Student: A phenylalanine stands out on one strand of this site, flanked by two arginines. It belongs to a winged helix DNA-binding domain-containing protein from Actinomycetes, and the binder is a 123-residue nanobody.

The target sequence: MSDLDPIIHPLNRFKICATLNAFGATQGGEVNREMKFAMLRDRTELSDATLSKQLGALEQAGYVTRFREYGTSRAKDSVWVALTEQGKIAFDGHLAALKALAEG

The starting binder: QVQLQESGGGLVQPGGSLRLSCAASGFIFSVQAMYWVRQAPEKGLEWVSTIRSNGRKTYYKDSVKGRFTVSRDNAKNTLYLQMNSLKPEDAAQYYCAKEDWPGGGDDEPSYSRGQGTQVTVSS

How should I read the trials?

Tutor: The structures, and every verdict on whether binding rises, falls or holds, are computed rather than measured. Each mutation is made in the binder and compared with the parent sequence, the best design so far. Numbering runs sequentially along each chain, with no antibody scheme, so your three target residues are Arg66, Phe67 and Arg68.

Student: Ala33 in CDR1 rests against the target's Phe67. Does A33L make the binder bind better?

Tutor: No, it is predicted to bind far worse. The variant cannot be placed reliably on the target, so there are no new contacts to interpret. Perhaps the space beside Phe67 fits a methyl group but not a leucine.

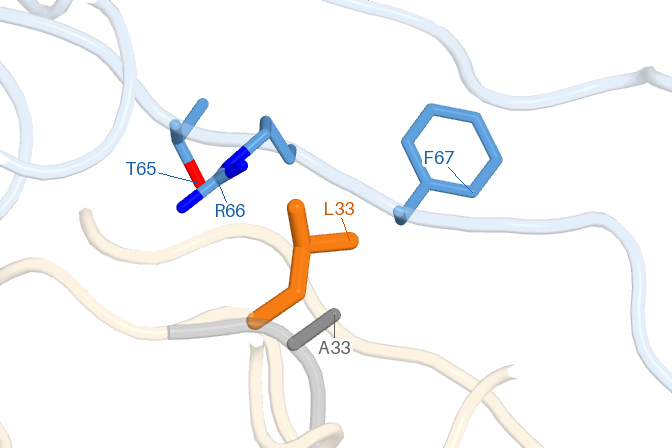
A33L near target Thr65, Arg66 and Phe67, with the old side chain gray, the new one orange and target residues blue. Throughout, dashed lines are the polar contacts of just the one model drawn; the text follows the consensus of the predictions, so the two can differ.

Student: Pro109 in CDR3 lies against target Arg68. Is P109M likely to strengthen binding?

Tutor: No, it is expected to weaken it. Methionine keeps that contact and reaches target Tyr70, while several contacts shift elsewhere, including the loss of binder Ala33's with target Phe67. Proline restricts the backbone, and a flexible replacement may hold the loop less well.

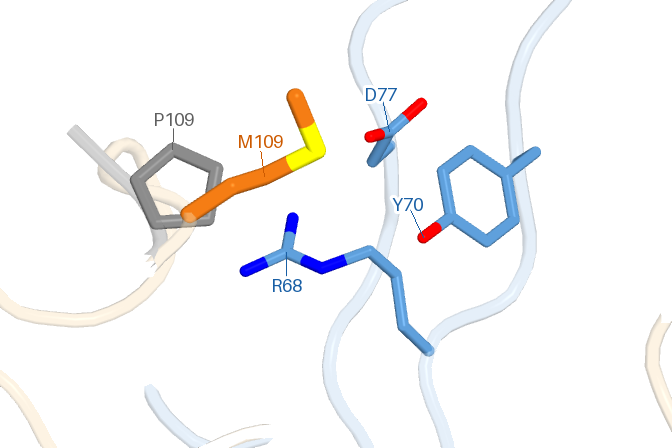
P109M beside target Arg68, Tyr70 and Asp77.

Student: Trp101 in CDR3 touches target Phe37, Ser52, Leu55, Gly56 and Arg66, and hydrogen-bonds to Glu59. Does the W101F variant hold on more tightly?

Tutor: Seemingly not; its modelled grip stays similar, so tryptophan remains. Phenylalanine sits against target Arg66, Phe67 and Val79, with a backbone hydrogen bond to Ser52. It has no ring NH to offer Glu59, but the new contacts may compensate.

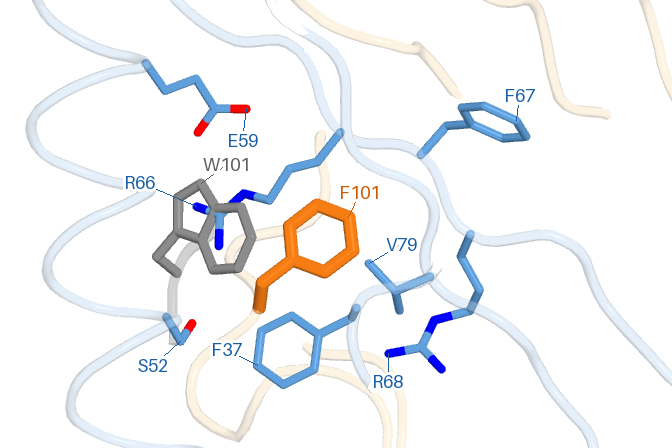
W101F among target Phe37, Ser52, Glu59, Arg66, Phe67 and Val79.

Student: Next door, Pro102 only grazes target Ser52. Does the P102S variant bind less well than the parent sequence?

Tutor: No, it is predicted to bind better, and P102S is carried forward. Serine merely brushes target Ala49 and Ser52, so the contacts don't explain the gain. A small residue free of proline's ring may let this part of CDR3 settle more comfortably.

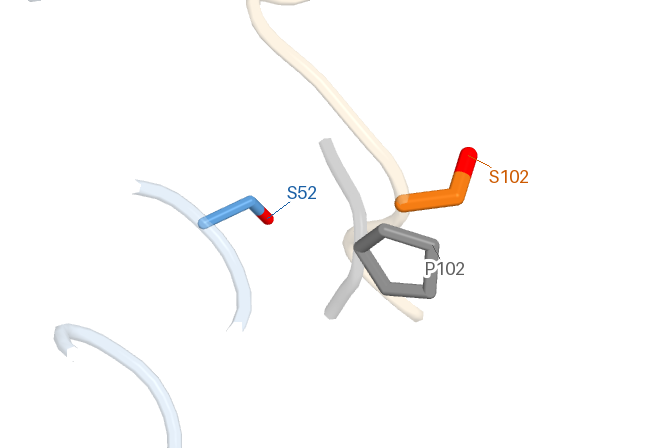
P102S beside target Ser52.

Student: Val31 in CDR1 nestles against target Gly62 and Thr84, and its backbone hydrogen-bonds to Thr65. In your view, does V31L make the binder stick better?

Tutor: No, it makes predicted binding far worse. Leucine keeps the Gly62 contact and the backbone bond but loses Thr84, and binder Ser53 loses its hydrogen bond to target Thr65. The longer side chain probably fits poorly and disturbs its neighbours.

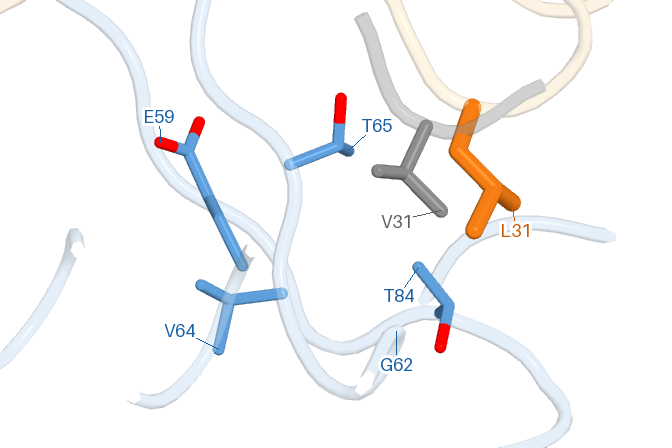
V31L with target Glu59, Gly62, Val64, Thr65 and Thr84.

Student: Binder Pro109 now touches both Arg68 and Tyr70 on the target. True or false: P109D strengthens binding.

Tutor: False; computed binding gets much weaker. Aspartate finds no lasting contact with the target, and binder Tyr35 stops resting on Arg68. An acid near an arginine is no guarantee of a salt bridge, and here it probably gives up proline's shape and packing for little return.

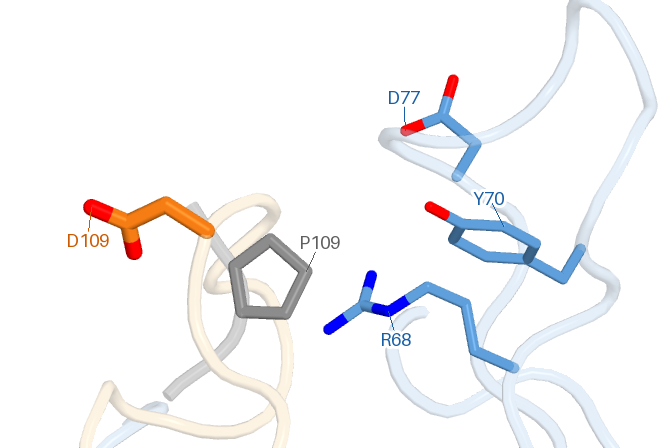
P109D near target Arg68, Tyr70 and Asp77.

Student: Gly103 in CDR3 skims target Phe37, Asp48 and Ser52. Does G103K make the binder bind better?

Tutor: No, it binds worse in the prediction. Lysine forms no stable contact, even with Asp48, and target Arg68 loses both its packing with binder Tyr35 and its hydrogen bond to binder Gly105's backbone. The loop may need glycine's small size or backbone freedom here.

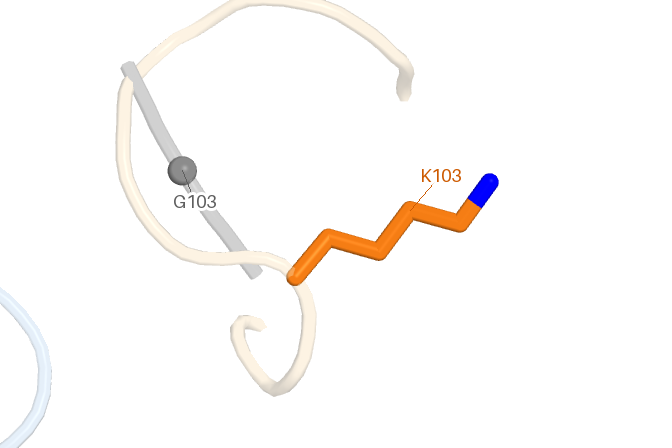
G103K, with the old binder laid onto the new pose and no target residue close enough to draw.

Student: Back to binder Pro109, against target Arg68 and Tyr70. Is P109E likely to strengthen binding?

Tutor: No, it is expected to weaken it greatly. Glutamate touches both residues and hydrogen-bonds to Tyr70, but it lies near target Asp77, while binder Asp107 approaches target Asp48. Repulsion may contribute, though aspartate fares badly here without those pairings. Both acids remove proline and cost binder Tyr35 its packing with Arg68, which suggests a shared cause.

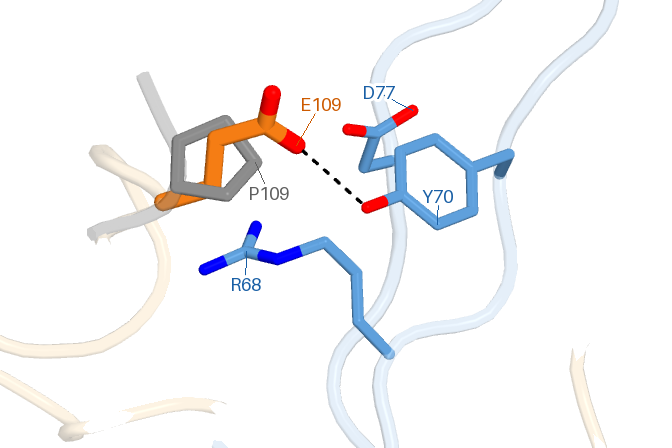
P109E alongside target Arg68, Tyr70 and Asp77.

Student: Gly105 in CDR3 hydrogen-bonds through its backbone to target Arg68. Does the G105E variant hold on more tightly?

Tutor: Seemingly not; its predicted grip is similar, and glycine stays. Glutamate keeps that bond, touches target Asp77, Ser78 and Val79, and hydrogen-bonds to Val79's backbone. Losses elsewhere may cancel these gains, as binder Tyr35 no longer packs with target Arg68, nor binder Pro109 with target Tyr70.

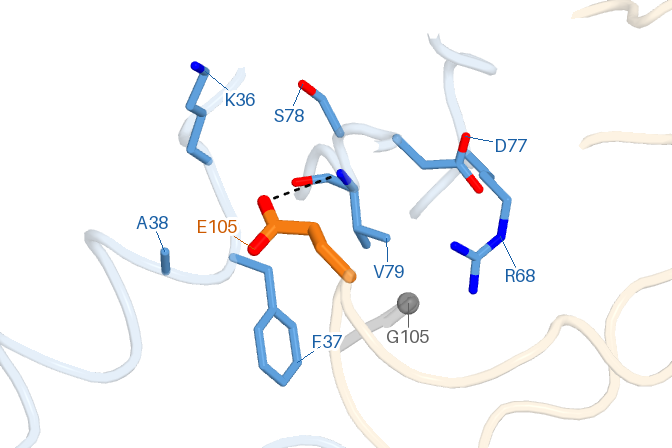
G105E among target Phe37, Arg68, Asp77, Ser78 and Val79.

Student: In the parent sequence, Gln32 of CDR1 makes only glancing contact with target Glu59. Does the Q32F variant bind less well?

Tutor: No, it is modelled as binding better, so Q32F joins P102S. The ring lies against Glu59, and binder Gly103 gains a backbone hydrogen bond to target Ser52. Glutamate has a hydrocarbon stretch beneath its charge, which a broad ring may cover better than glutamine does.

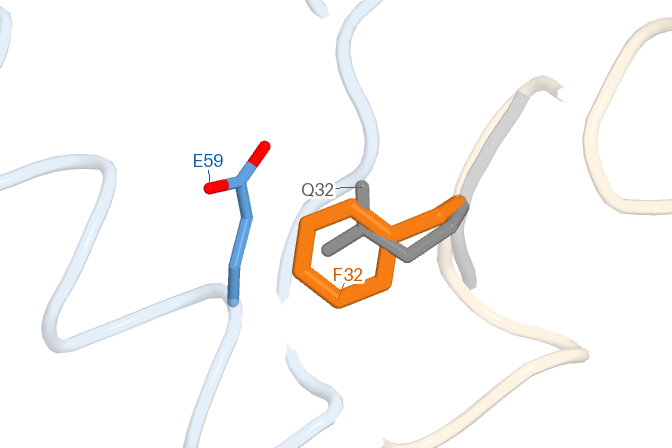
Q32F beside target Glu59.

Student: Ser53 in CDR2 hydrogen-bonds to target Gln27 and Thr65. Would you say S53N makes the binder stick better?

Tutor: Yes, it improves predicted binding and enters the parent sequence. Asparagine keeps the bond to Gln27 and now rests against Thr65 without bonding to it. Its larger amide may fill the space better while still satisfying a polar partner.

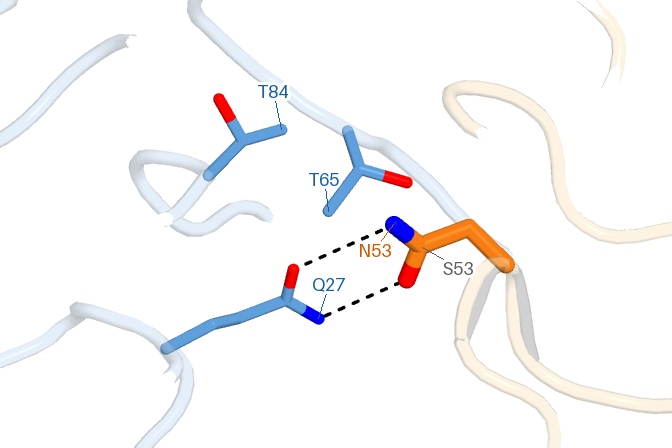
S53N with target Gln27, Thr65 and Thr84.

Student: Binder Ser102 just brushes target Ala49 and Ser52. True or false: S102Y strengthens binding.

Tutor: False; modelled binding gets weaker. Tyrosine meets target Arg66, Phe67 and Val79, and its backbone bonds to Ser52. However, binder Gly103 and Gly105 lose their backbone bonds to target Ser52 and Arg68, respectively. Making room for the ring probably rearranges the loop at too high a price.

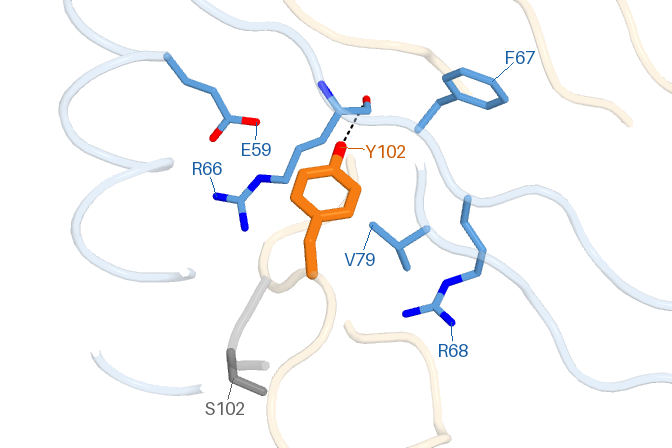
S102Y near target Arg66, Phe67, Arg68 and Val79, with the old binder laid onto the new pose.

Student: Binder Phe32 lies against target Glu59. Does F32Y make the binder bind better?

Tutor: No, predicted binding stays about the same, and phenylalanine is kept. Tyrosine also rests on Glu59, and a salt bridge appears between binder Asp106 and target Lys76 without evident benefit. The ring seems to be what matters, with the hydroxyl adding little.

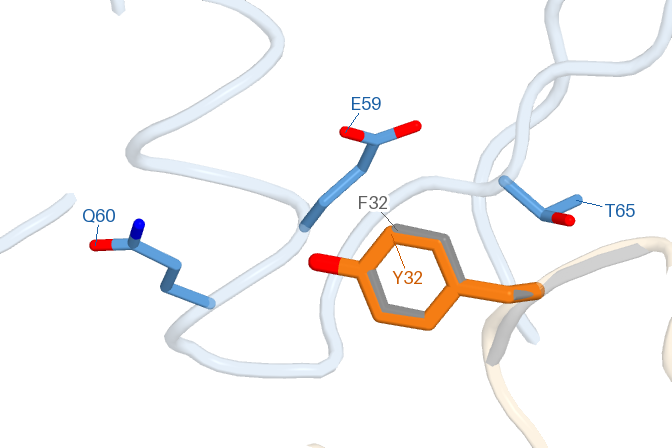
F32Y near target Glu59, Gln60 and Thr65.

Student: Binder Pro109 still contacts target Arg68 and Tyr70. Is P109Y likely to strengthen binding?

Tutor: No, the prediction is weaker binding. Tyrosine touches target Arg68 and Ala75 but not Tyr70. Binder Tyr35 loses its packing with Arg68, and binder Gly103 and Gly105 lose their backbone bonds to the target. With flexible, acidic and aromatic replacements all falling short, proline's hold on the loop's shape is the likeliest explanation.

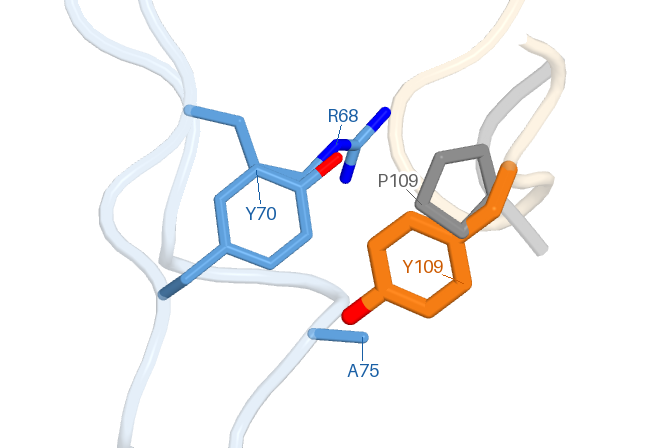
P109Y beside target Arg68, Tyr70 and Ala75.

Student: Asn54 in CDR2 hardly reaches target Gln27. Does the N54Q variant hold on more tightly?

Tutor: Seemingly not; its computed grip stays similar, so asparagine remains. Glutamine, one methylene longer, makes fuller contact with Gln27. That contact may be too peripheral to matter, or only repay the cost of ordering a longer side chain.

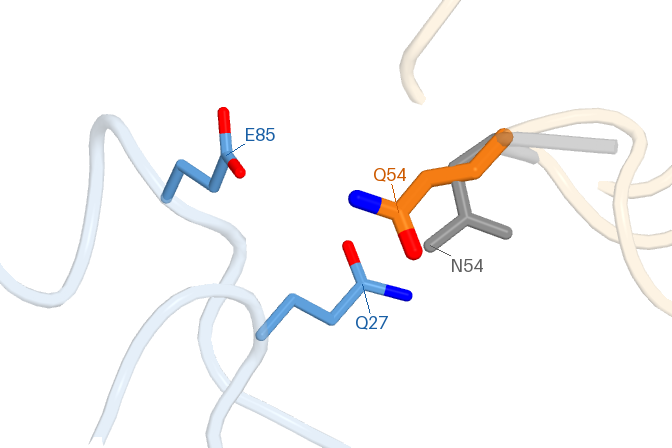
N54Q near target Gln27 and Glu85.

Student: Binder Gly103 now has a backbone hydrogen bond to target Ser52. Does the G103W variant bind less well than the parent sequence?

Tutor: Yes, less well, by the prediction. The bond disappears, tryptophan only skims target Ala49 and Ser52, and binder Pro109 parts from target Tyr70. As with lysine, a large side chain seems to disturb the loop without finding a place of its own.

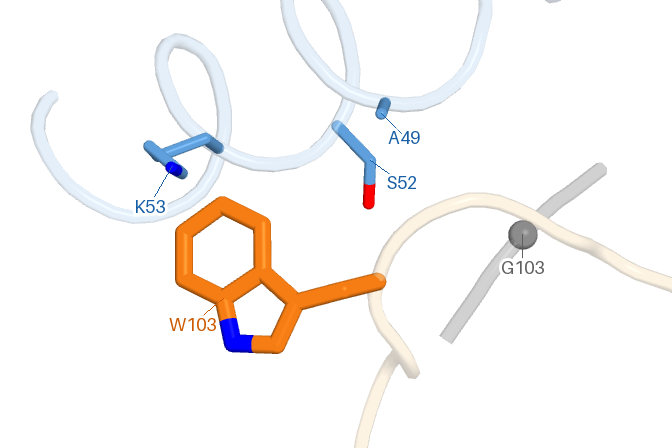
G103W near target Ala49, Ser52 and Lys53, with the old binder laid onto the new pose.

Student: Ile28 in CDR1 lightly contacts the target from Glu59 to Gly62. Do you think I28S makes the binder stick better?

Tutor: No, predicted binding stays roughly where it was, and isoleucine is retained. Serine has no persistent target contact. Elsewhere, binder Lys57 gains a salt bridge with target Glu34, and binder Pro109 leaves target Tyr70. Position 28 probably contributes little.

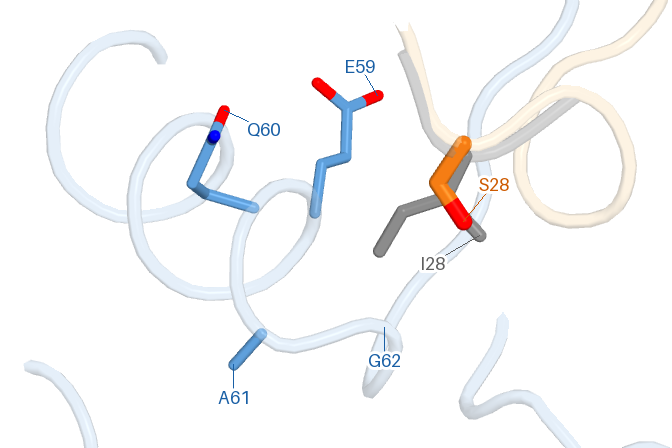
I28S with target Glu59, Gln60, Ala61 and Gly62.

Student: Which design is best overall?

Tutor: The one carrying Q32F, S53N and P102S. It is predicted to bind far better than the starting binder, and its interface is modelled with confidence.

Its sequence: QVQLQESGGGLVQPGGSLRLSCAASGFIFSVFAMYWVRQAPEKGLEWVSTIRNNGRKTYYKDSVKGRFTVSRDNAKNTLYLQMNSLKPEDAAQYYCAKEDWSGGGDDEPSYSRGQGTQVTVSS

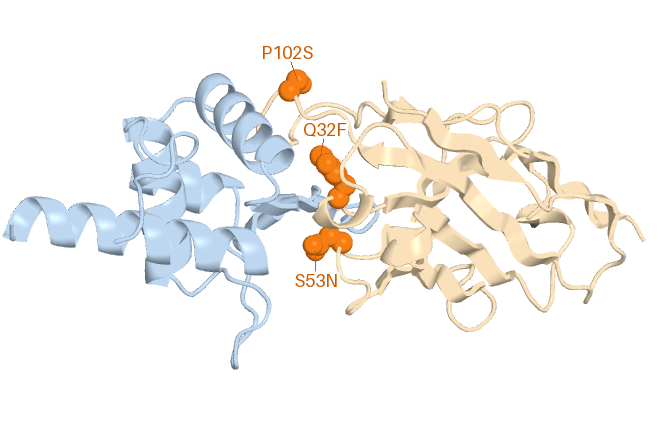
The whole final complex, with the target pale blue, the binder pale orange and the side chains changed by Q32F, S53N and P102S as orange spheres.

Student: So what does this target want from a binder?

Tutor: The predictions favor close packing around target Arg66, Phe67, Arg68 and Tyr70. In the best design, binder Ala33, Arg52 and Tyr59 meet Phe67, and binder Trp101 covers it together with both arginines and target Val79. Binder Tyr35, Trp47, Pro109 and Tyr111 surround Tyr70. Salt bridges join binder Glu99 to target Arg68 and binder Arg52 to target Glu34. Of these binder positions, the trials test only 33, 101 and 109, where the predictions favor a small residue, an aromatic ring and proline, respectively.

Around that core, they favor a compact valine at binder position 31, an aromatic ring at 32 against target Glu59, and asparagine at 53 beside target Gln27 and Thr65. In CDR3, they favor serine at 102 and glycine at 103, with the loop's backbone bonded to target Ser52 and Arg68.

They argue against leucine at binder positions 31 and 33, bulky side chains at 102 and 103, and replacing Pro109, above all with an acid. Extra contacts are not expected to help when they cost the loop its existing fit.